Target, a DUF3127 domain-containing protein from the PVC group: MASNTYEMTGAVKTIFEPMTFPSGFTKREFLLAMEDDYPQDVKFTCVKERASQLDRVTLGDRVNVAFRVRCREWQGKYFVDLEAFRIDKVEGDGSSIEYEGGGSVEPMDDPTPF

Starting nanobody, numbered sequentially like the target: QVQLVETGGGLVQAGGSLRLSCAASGNISSFDMVGWYRQAPGKQRELVAAIWGIDDIDYADSVQGRFTISRDNAKNAVYLQMNSLTPEDTAVYFCNAELALPPFGGEMYEYWGQGTQVTVSS

Predicted structure:
């Protein structure tokens, strides 16, 4: 159900070590710090090829995460997973914001090979 | 403890069809992966078909287009529809499920059925 998709923007706080099952199925988790007066860390899960996209992300990067919500039940407990399927960097690190008068072009518009 | 029980194996002539069923004692929708492996005599066990996460499905090249994996959460079962069978499909077929529980670095579980024999005669 493609209509059940959500997005969240925040800073990457932690990228955990990948978990690989005997089948070759790979999961990787990361924390995204919300920008709020009372900041919260939100855990996301990447699976398959999407886990390797985290190799291009550095702690502190500001990213937009597109995800779906999955709820699993196990032995009377309920676990909610936020399964990320797209992770896009949003503007650089913020140094460009401190340089509001300088006029250097910020390279967040890297030429994309189409 | 989760138990997986396969049924539906048997003897069939080449070109025929079989449907394998895997009944689970646990909640099948909770697994990160459910799937089917097979092992022919003298060969390594190989992945045949799998459902990953919400609805991501993969097939081995050798069965693509002939086999269909499906999951029925209401019946708590996983199925493998096998069409256009050849003698090279002869093997023991195993149901498999894998689960990692949150939170960070949580417990990982792997479950196997005892297998069901599929024999395809020429």
């Amino acid at each position: 159900m493609a209509s059940n998709t959500y997005e969240m923007t925040g800073a990457v706080k932690t990228i955990f070590e990948p978990m690989t099952f005997p089948s070759g199925f790979t999961k990787r988790e990361f924390l995204l710090a919300m920008e709020d007066d009372y900041p919260q860390d939100v855990k996301f899960t990447c699976v398959k090829e999407r886990a390797s996209q985290l190799d291009r992300v550095t702690l502190g990067d500001r990213v937009n995460v597109a995800f779906r919500v999955r709820c699993r039940e196990w032995q009377g407990k309920y676990f909610v997973d936020l399964e990320a399927f797209r992770i896009d960097k949003v503007e650089g690190d913020g140094s460009s914001i401190e340089y509001e008068g300088g006029g250097s072009v910020e390279p967040m518009d890297d030429p994309t090979p189409f | 403890q989760v138990q997986l029980v396969e049924t539906g194996g048997g003897l069939v002539q080449a070109g025929g069809s079989l449907r394998l069923s895997c009944a689970a004692s646990g909640n099948i929708s909770s697994f990160d992966m459910v799937g089917w492996y097979r092992q022919a005599p003298g060969k390594q066990r190989e992945l045949v078909a799998a459902i990953w996460g919400i609805d991501d499905i993969d097939y081995a090249d050798s069965v693509q287009g002939r086999f269909t994996i499906s999951r029925d959460n209401a019946k708590n079962a996983v199925y493998l529809q096998m069409n256009s069978l050849t003698p090279e499909d002869t093997a023991v077929y195993f149901c498999n499920a894998e689960l990692a529980l949150p939170p960070f670095g949580g417990e990982m579980y792997e479950y196997w059925g005892q297998g069901t024999q599929v024999t395809v005669s020429s």

All structures and binding effects described here are computed predictions, and none has been measured.

## Trial 1: S30G and L99R

What do S30G and L99R do to the starting design, the first template? Binder S30 hydrogen-bonds with target R72 and E73, and L99 rests on target W74.

Prediction: The pair is tolerated, with little change, and is not kept. G30 only grazes its neighbours, while R99 still meets W74, probably through its long carbon stem.

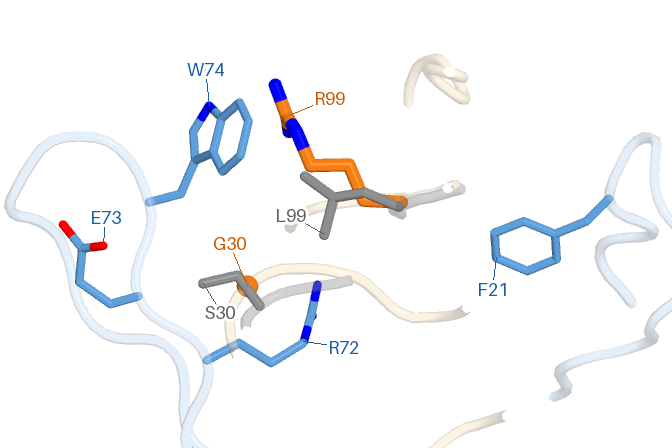
S30G and L99R near target F21, R72, E73 and W74, with old side chains gray, new ones orange and target residues blue. The close-ups each come from a single predicted structure, whose polar contacts are dashed; a bond that most other predictions lack is treated as absent in the text.

## Trial 2: P102V and Y111Q

How do P102V and Y111Q fare, given that binder P102 touches target F79 and Y111 touches target W74?

Prediction: They are tolerated, but the template stays. Neither new residue holds a steady contact, so the old ones seem dispensable here, or offset by new packing on target F21, P22 and F25.

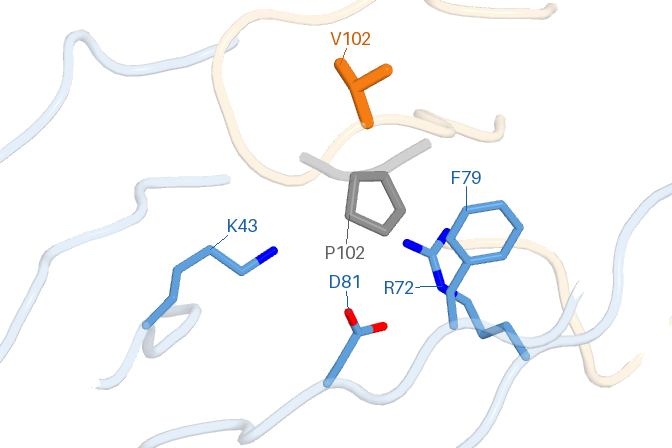
P102V near target K43, R72, F79 and D81.

## Trial 3: W52Y

In CDR2, binder W52 lies against target F25 and K48. What follows from W52Y?

Prediction: The replacement is advantageous and enters the template. Y52 has the same partners, so the contacts leave the gain unexplained. A smaller aromatic ring may simply fit better.

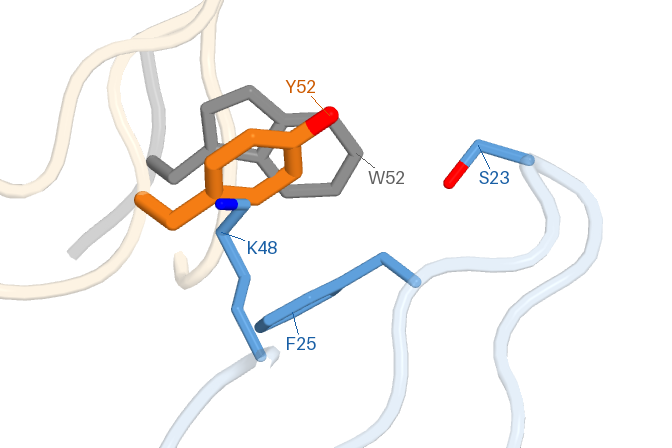
W52Y near target S23, F25 and K48.

## Trial 4: I54F

What is the effect of I54F? Binder I54 sits against target R68, R70 and E83, and its backbone hydrogen-bonds to E83.

Prediction: It is damaging and is dropped. F54 keeps the hydrogen bond and both arginines but stops packing on E83. A flat ring may suit this strand surface less well than a compact, branched chain.

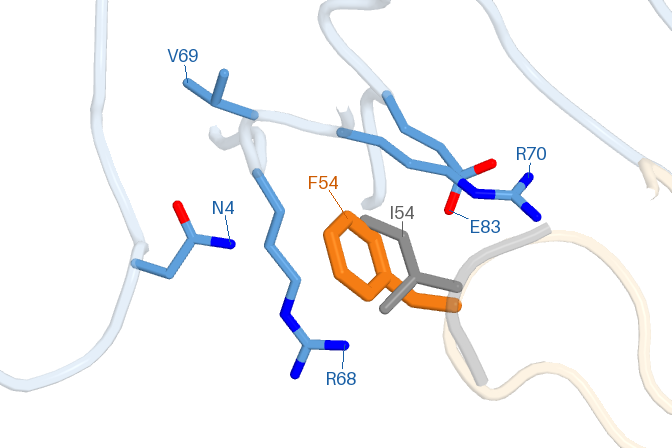
I54F near target R68, V69, R70 and E83.

## Trial 5: D56L and E110D

Binder D56 forms salt bridges with target K48 and R50, and E110 touches target P22. What happens with D56L and E110D?

Prediction: Together they are advantageous, and both are carried forward. L56 spreads over target V47, K48, E49 and R50, binder D55 picks up a salt bridge to R50, and D110 stays on P22. Broader packing may outweigh the lost charge, though neither replacement is tried alone.

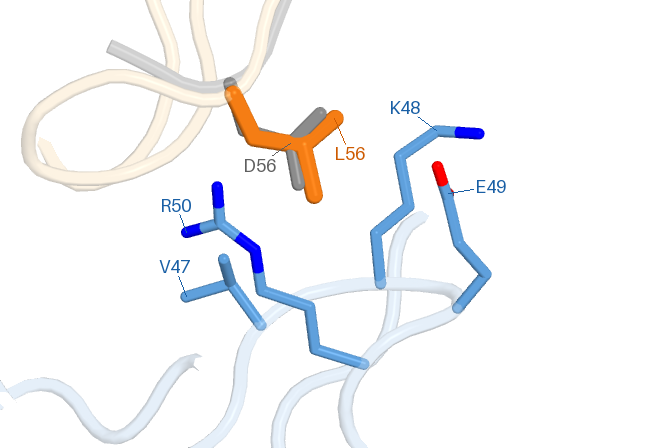
D56L near target V47, K48, E49 and R50.

## Trial 6: E98T

What does E98T do in CDR3, where binder E98 touches target F21 and hydrogen-bonds to both the backbone and side chain of target S23?

Prediction: It is severely damaging and is discarded. T98 reaches only F21, and binder contacts with target T20 and P22 also disappear. Threonine is probably too short to hold the S23 loop.

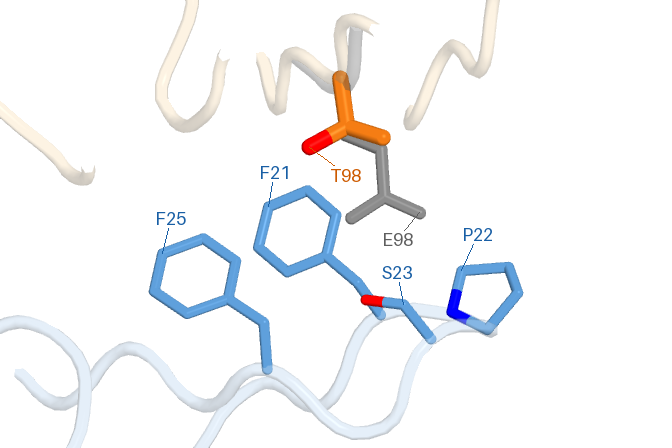
E98T near target F21, P22, S23 and F25.

## Trial 7: I54R

How does I54R fare at the binder position that contacts target R68, R70 and E83?

Prediction: The effect is damaging, so isoleucine remains. R54 adds a hydrogen bond to the backbone of target V69 but brings positive charge close to R68. Like F54, it loses the packing on E83, suggesting a poor fit for larger side chains, here compounded by repulsion.

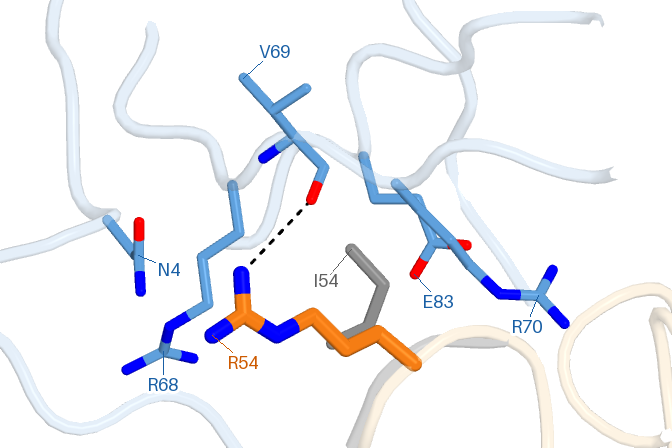
I54R near target R68, V69, R70 and E83.

## Trial 8: L101R

Binder L101 leans on target W74. What comes of L101R?

Prediction: It is tolerated, with no clear gain, and is not adopted. R101 also lies on W74, which suggests that the ring accepts different side chains offering a hydrocarbon surface.

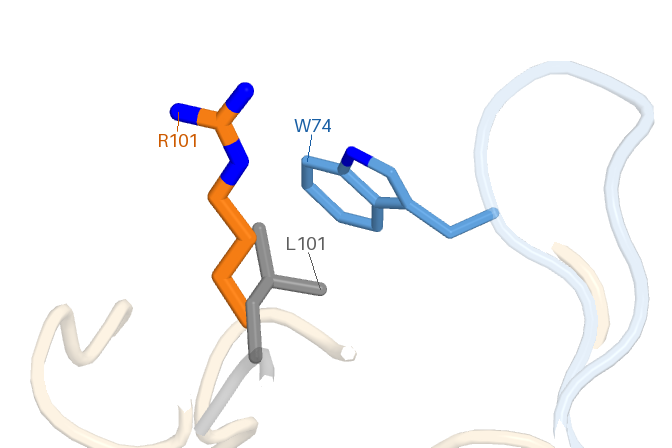
L101R beside target W74.

## Trial 9: L101P and M108I

What about L101P with M108I? Binder L101 contacts target W74, while M108 covers target M19, T20 and F21.

Prediction: This combination is advantageous and becomes the template. P101 stays on W74, I108 trades T20 for P22, and binder Y109 and I54 gain target W74 and V69, respectively. Proline may stiffen CDR3 and isoleucine may suit the nonpolar patch, but their shares cannot be separated.

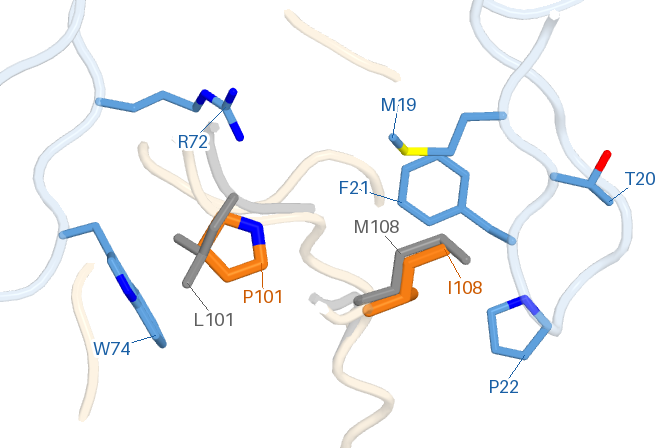
L101P and M108I near target M19, F21, P22 and W74.

## Trial 10: P101E and P102K

Binder P101 and P102 both touch target W74, and P102 also meets F79. What do P101E and P102K change?

Prediction: The pair is damaging, and the prolines stay. E101 hardly reaches W74, and K102 only brushes target R72. Each position has accepted another residue before, so the likely problem is losing aromatic packing at both together.

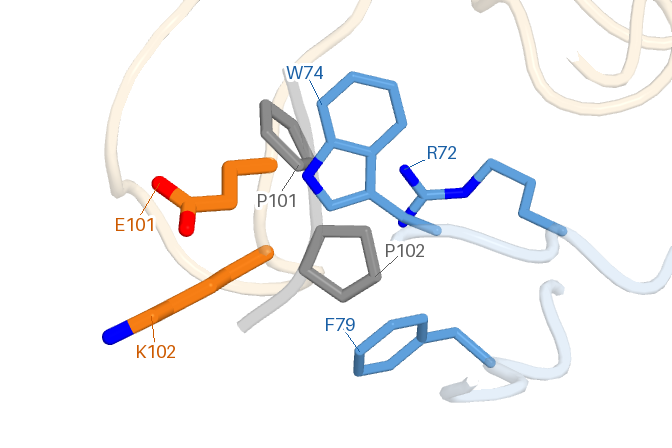
P101E and P102K near target R72, W74 and F79.

## Trial 11: F104G

What results from F104G, with binder F104 currently resting on target E29?

Prediction: It proves advantageous and joins the template. G104 has no stable contact, but binder P103 now meets target F79. Removing a bulky ring from beside an acidic residue may let the loop settle better.

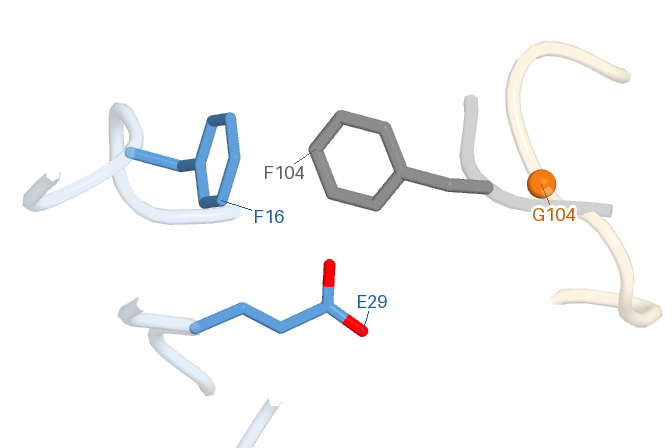
F104G near target F16 and E29.

## Trial 12: V34I and A100D

How do V34I and A100D fare? Binder V34 has no lasting target contact, whereas A100 touches target M19 and F21 and bonds to R72 through its backbone.

Prediction: They are tolerated, leaving the template unchanged. I34 remains out of contact, and D100 keeps alanine's interactions while adding a salt bridge to target K27. The cost of placing a charge beside nonpolar residues may cancel that gain.

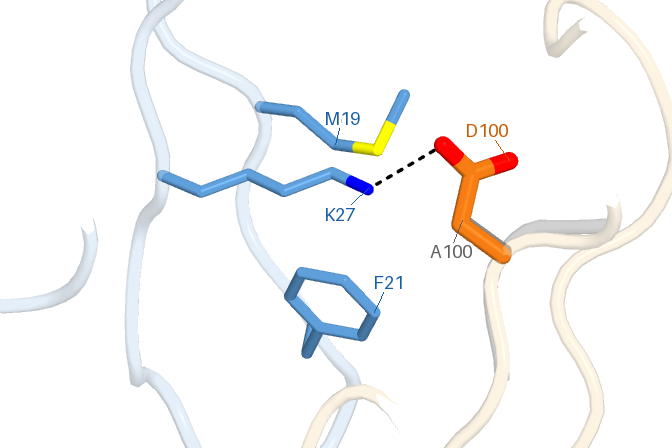
A100D near target M19, F21 and K27.

## Trial 13: S30E and D32F

In CDR1, binder S30 touches target R72 and hydrogen-bonds to the E73 backbone. D32 lies on target F21 and F25 and forms salt bridges with K27, R70 and R72. What do S30E and D32F do?

Prediction: They are strongly damaging, and neither is kept. E30 merely rests on E73, and F32 touches F21, K27 and R72 without pairing their charges. The lost salt bridges are the likeliest cause, although S30E may contribute.

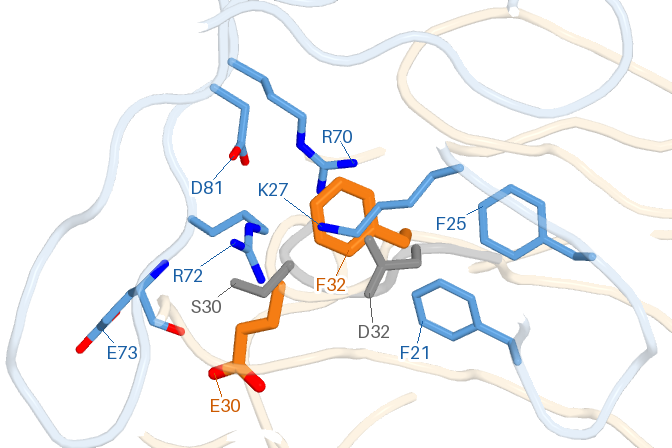
S30E and D32F near target F21, K27, R70, R72 and E73.

## Trial 14: M33A

Binder M33 contacts target F25. What is the effect of M33A?

Prediction: Alanine is tolerated, with about the same outcome, and methionine stays. A33 still touches F25, so the long side chain apparently adds little.

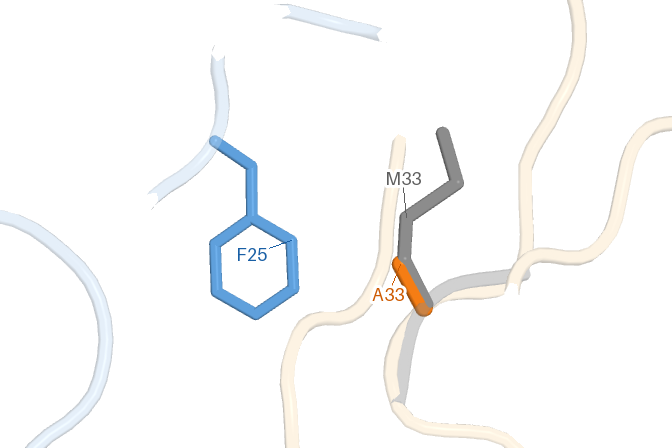
M33A beside target F25.

## Trial 15: S30G and Y52H

What follows from S30G with Y52H? Binder S30 engages target R72 and E73, and Y52 lies against target F25 and K48.

Prediction: The result is severely damaging and is set aside. H52 keeps its partners and G30 makes a backbone hydrogen bond to target R70, but binder S29, M33 and I54 lose contacts with target R70, F25 and V69, respectively. Since S30G was tolerated in trial 1, suspicion falls on the smaller, more polar histidine, though that earlier background differed.

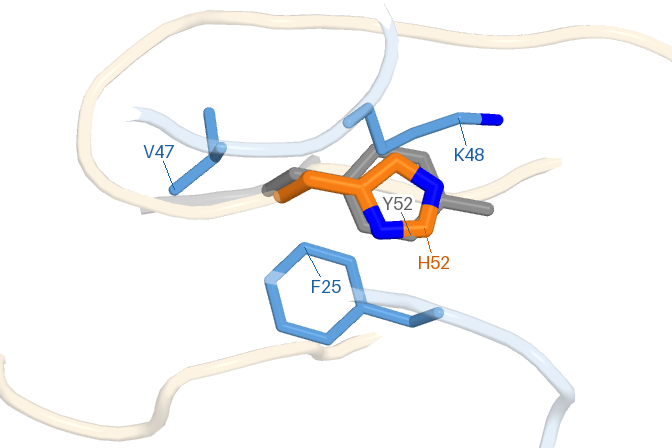
Y52H near target F25, V47 and K48.

## Trial 16: I54V and A100P

Binder I54 spans target R68, V69, R70 and E83, while A100 sits on target M19 and F21 with a backbone hydrogen bond to R72. How do I54V and A100P fare?

Prediction: Together they are highly damaging and are dropped. V54 loses V69, and P100 makes only glancing contacts. Binder D32 loses its R72 salt bridge, and L99 and P101 leave target W74. Proline cannot donate a backbone hydrogen bond and may distort CDR3, but valine could share the blame.

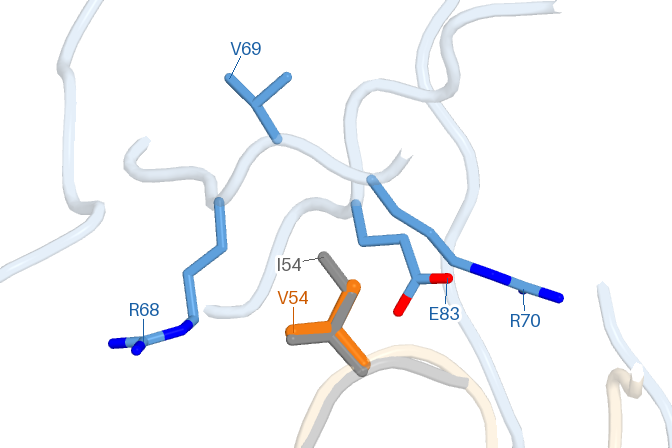
I54V near target R68, V69, R70 and E83.

## Trial 17: E98I

What does E98I do, given binder E98's contact with target F21 and hydrogen bonds to S23?

Prediction: It is damaging, so glutamate remains. I98 lies on F21 and P22 but, like threonine, makes no bonds to S23. Nonpolar packing apparently cannot make up for them.

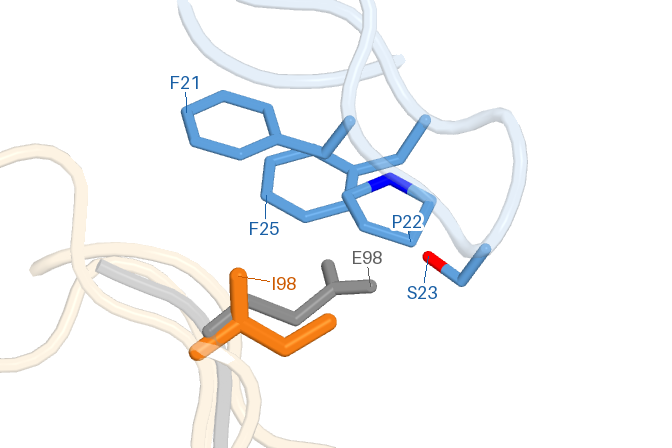
E98I near target F21, P22, S23 and F25.

## What the target wants

The best design carries W52Y, D56L, L101P, F104G, M108I and E110D. It is predicted to bind far better than the starting design, with a confidently modelled interface.

Its sequence: QVQLVETGGGLVQAGGSLRLSCAASGNISSFDMVGWYRQAPGKQRELVAAIYGIDLIDYADSVQGRFTISRDNAKNAVYLQMNSLTPEDTAVYFCNAELAPPPGGGEIYDYWGQGTQVTVSS

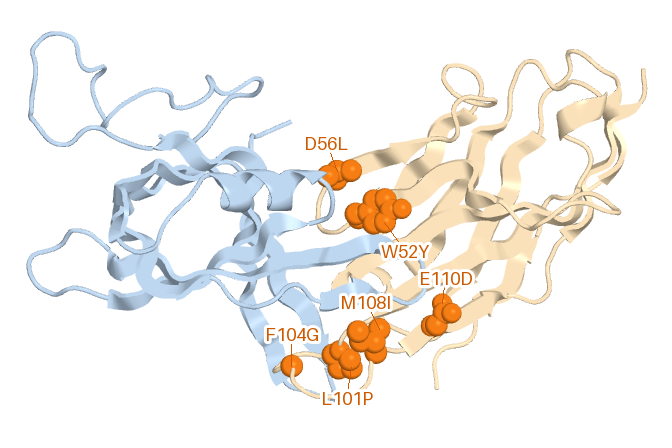
The final complex, with the target pale blue, the binder pale orange and side chains differing from the start as orange spheres.

The predictions favor acidic binder residues at the target's basic sites: D32 against K27, R70 and R72, D55 against R50 and R68, and D58 against K48. They also favor glutamate at binder position 98, hydrogen-bonded to target S23, and a backbone at position 100 able to bond with target R72.

Around these polar contacts, they favor moderately sized packing residues: binder Y52 on target F25 and K48, and I54 on the R68–R70 strand and E83. With support only from paired replacements, they also favor L56 along target V47–R50, I108 on M19, F21 and P22, and prolines at 101 and 102 against W74 and F79. Binder position 104 does better as glycine than phenylalanine, while 33 and 99 appear permissive.

The predictions argue against large side chains at binder position 54 and short or nonpolar ones at 98. Less certainly, because each came with another replacement, they argue against phenylalanine at 32, histidine at 52, proline at 100, and charges at both 101 and 102.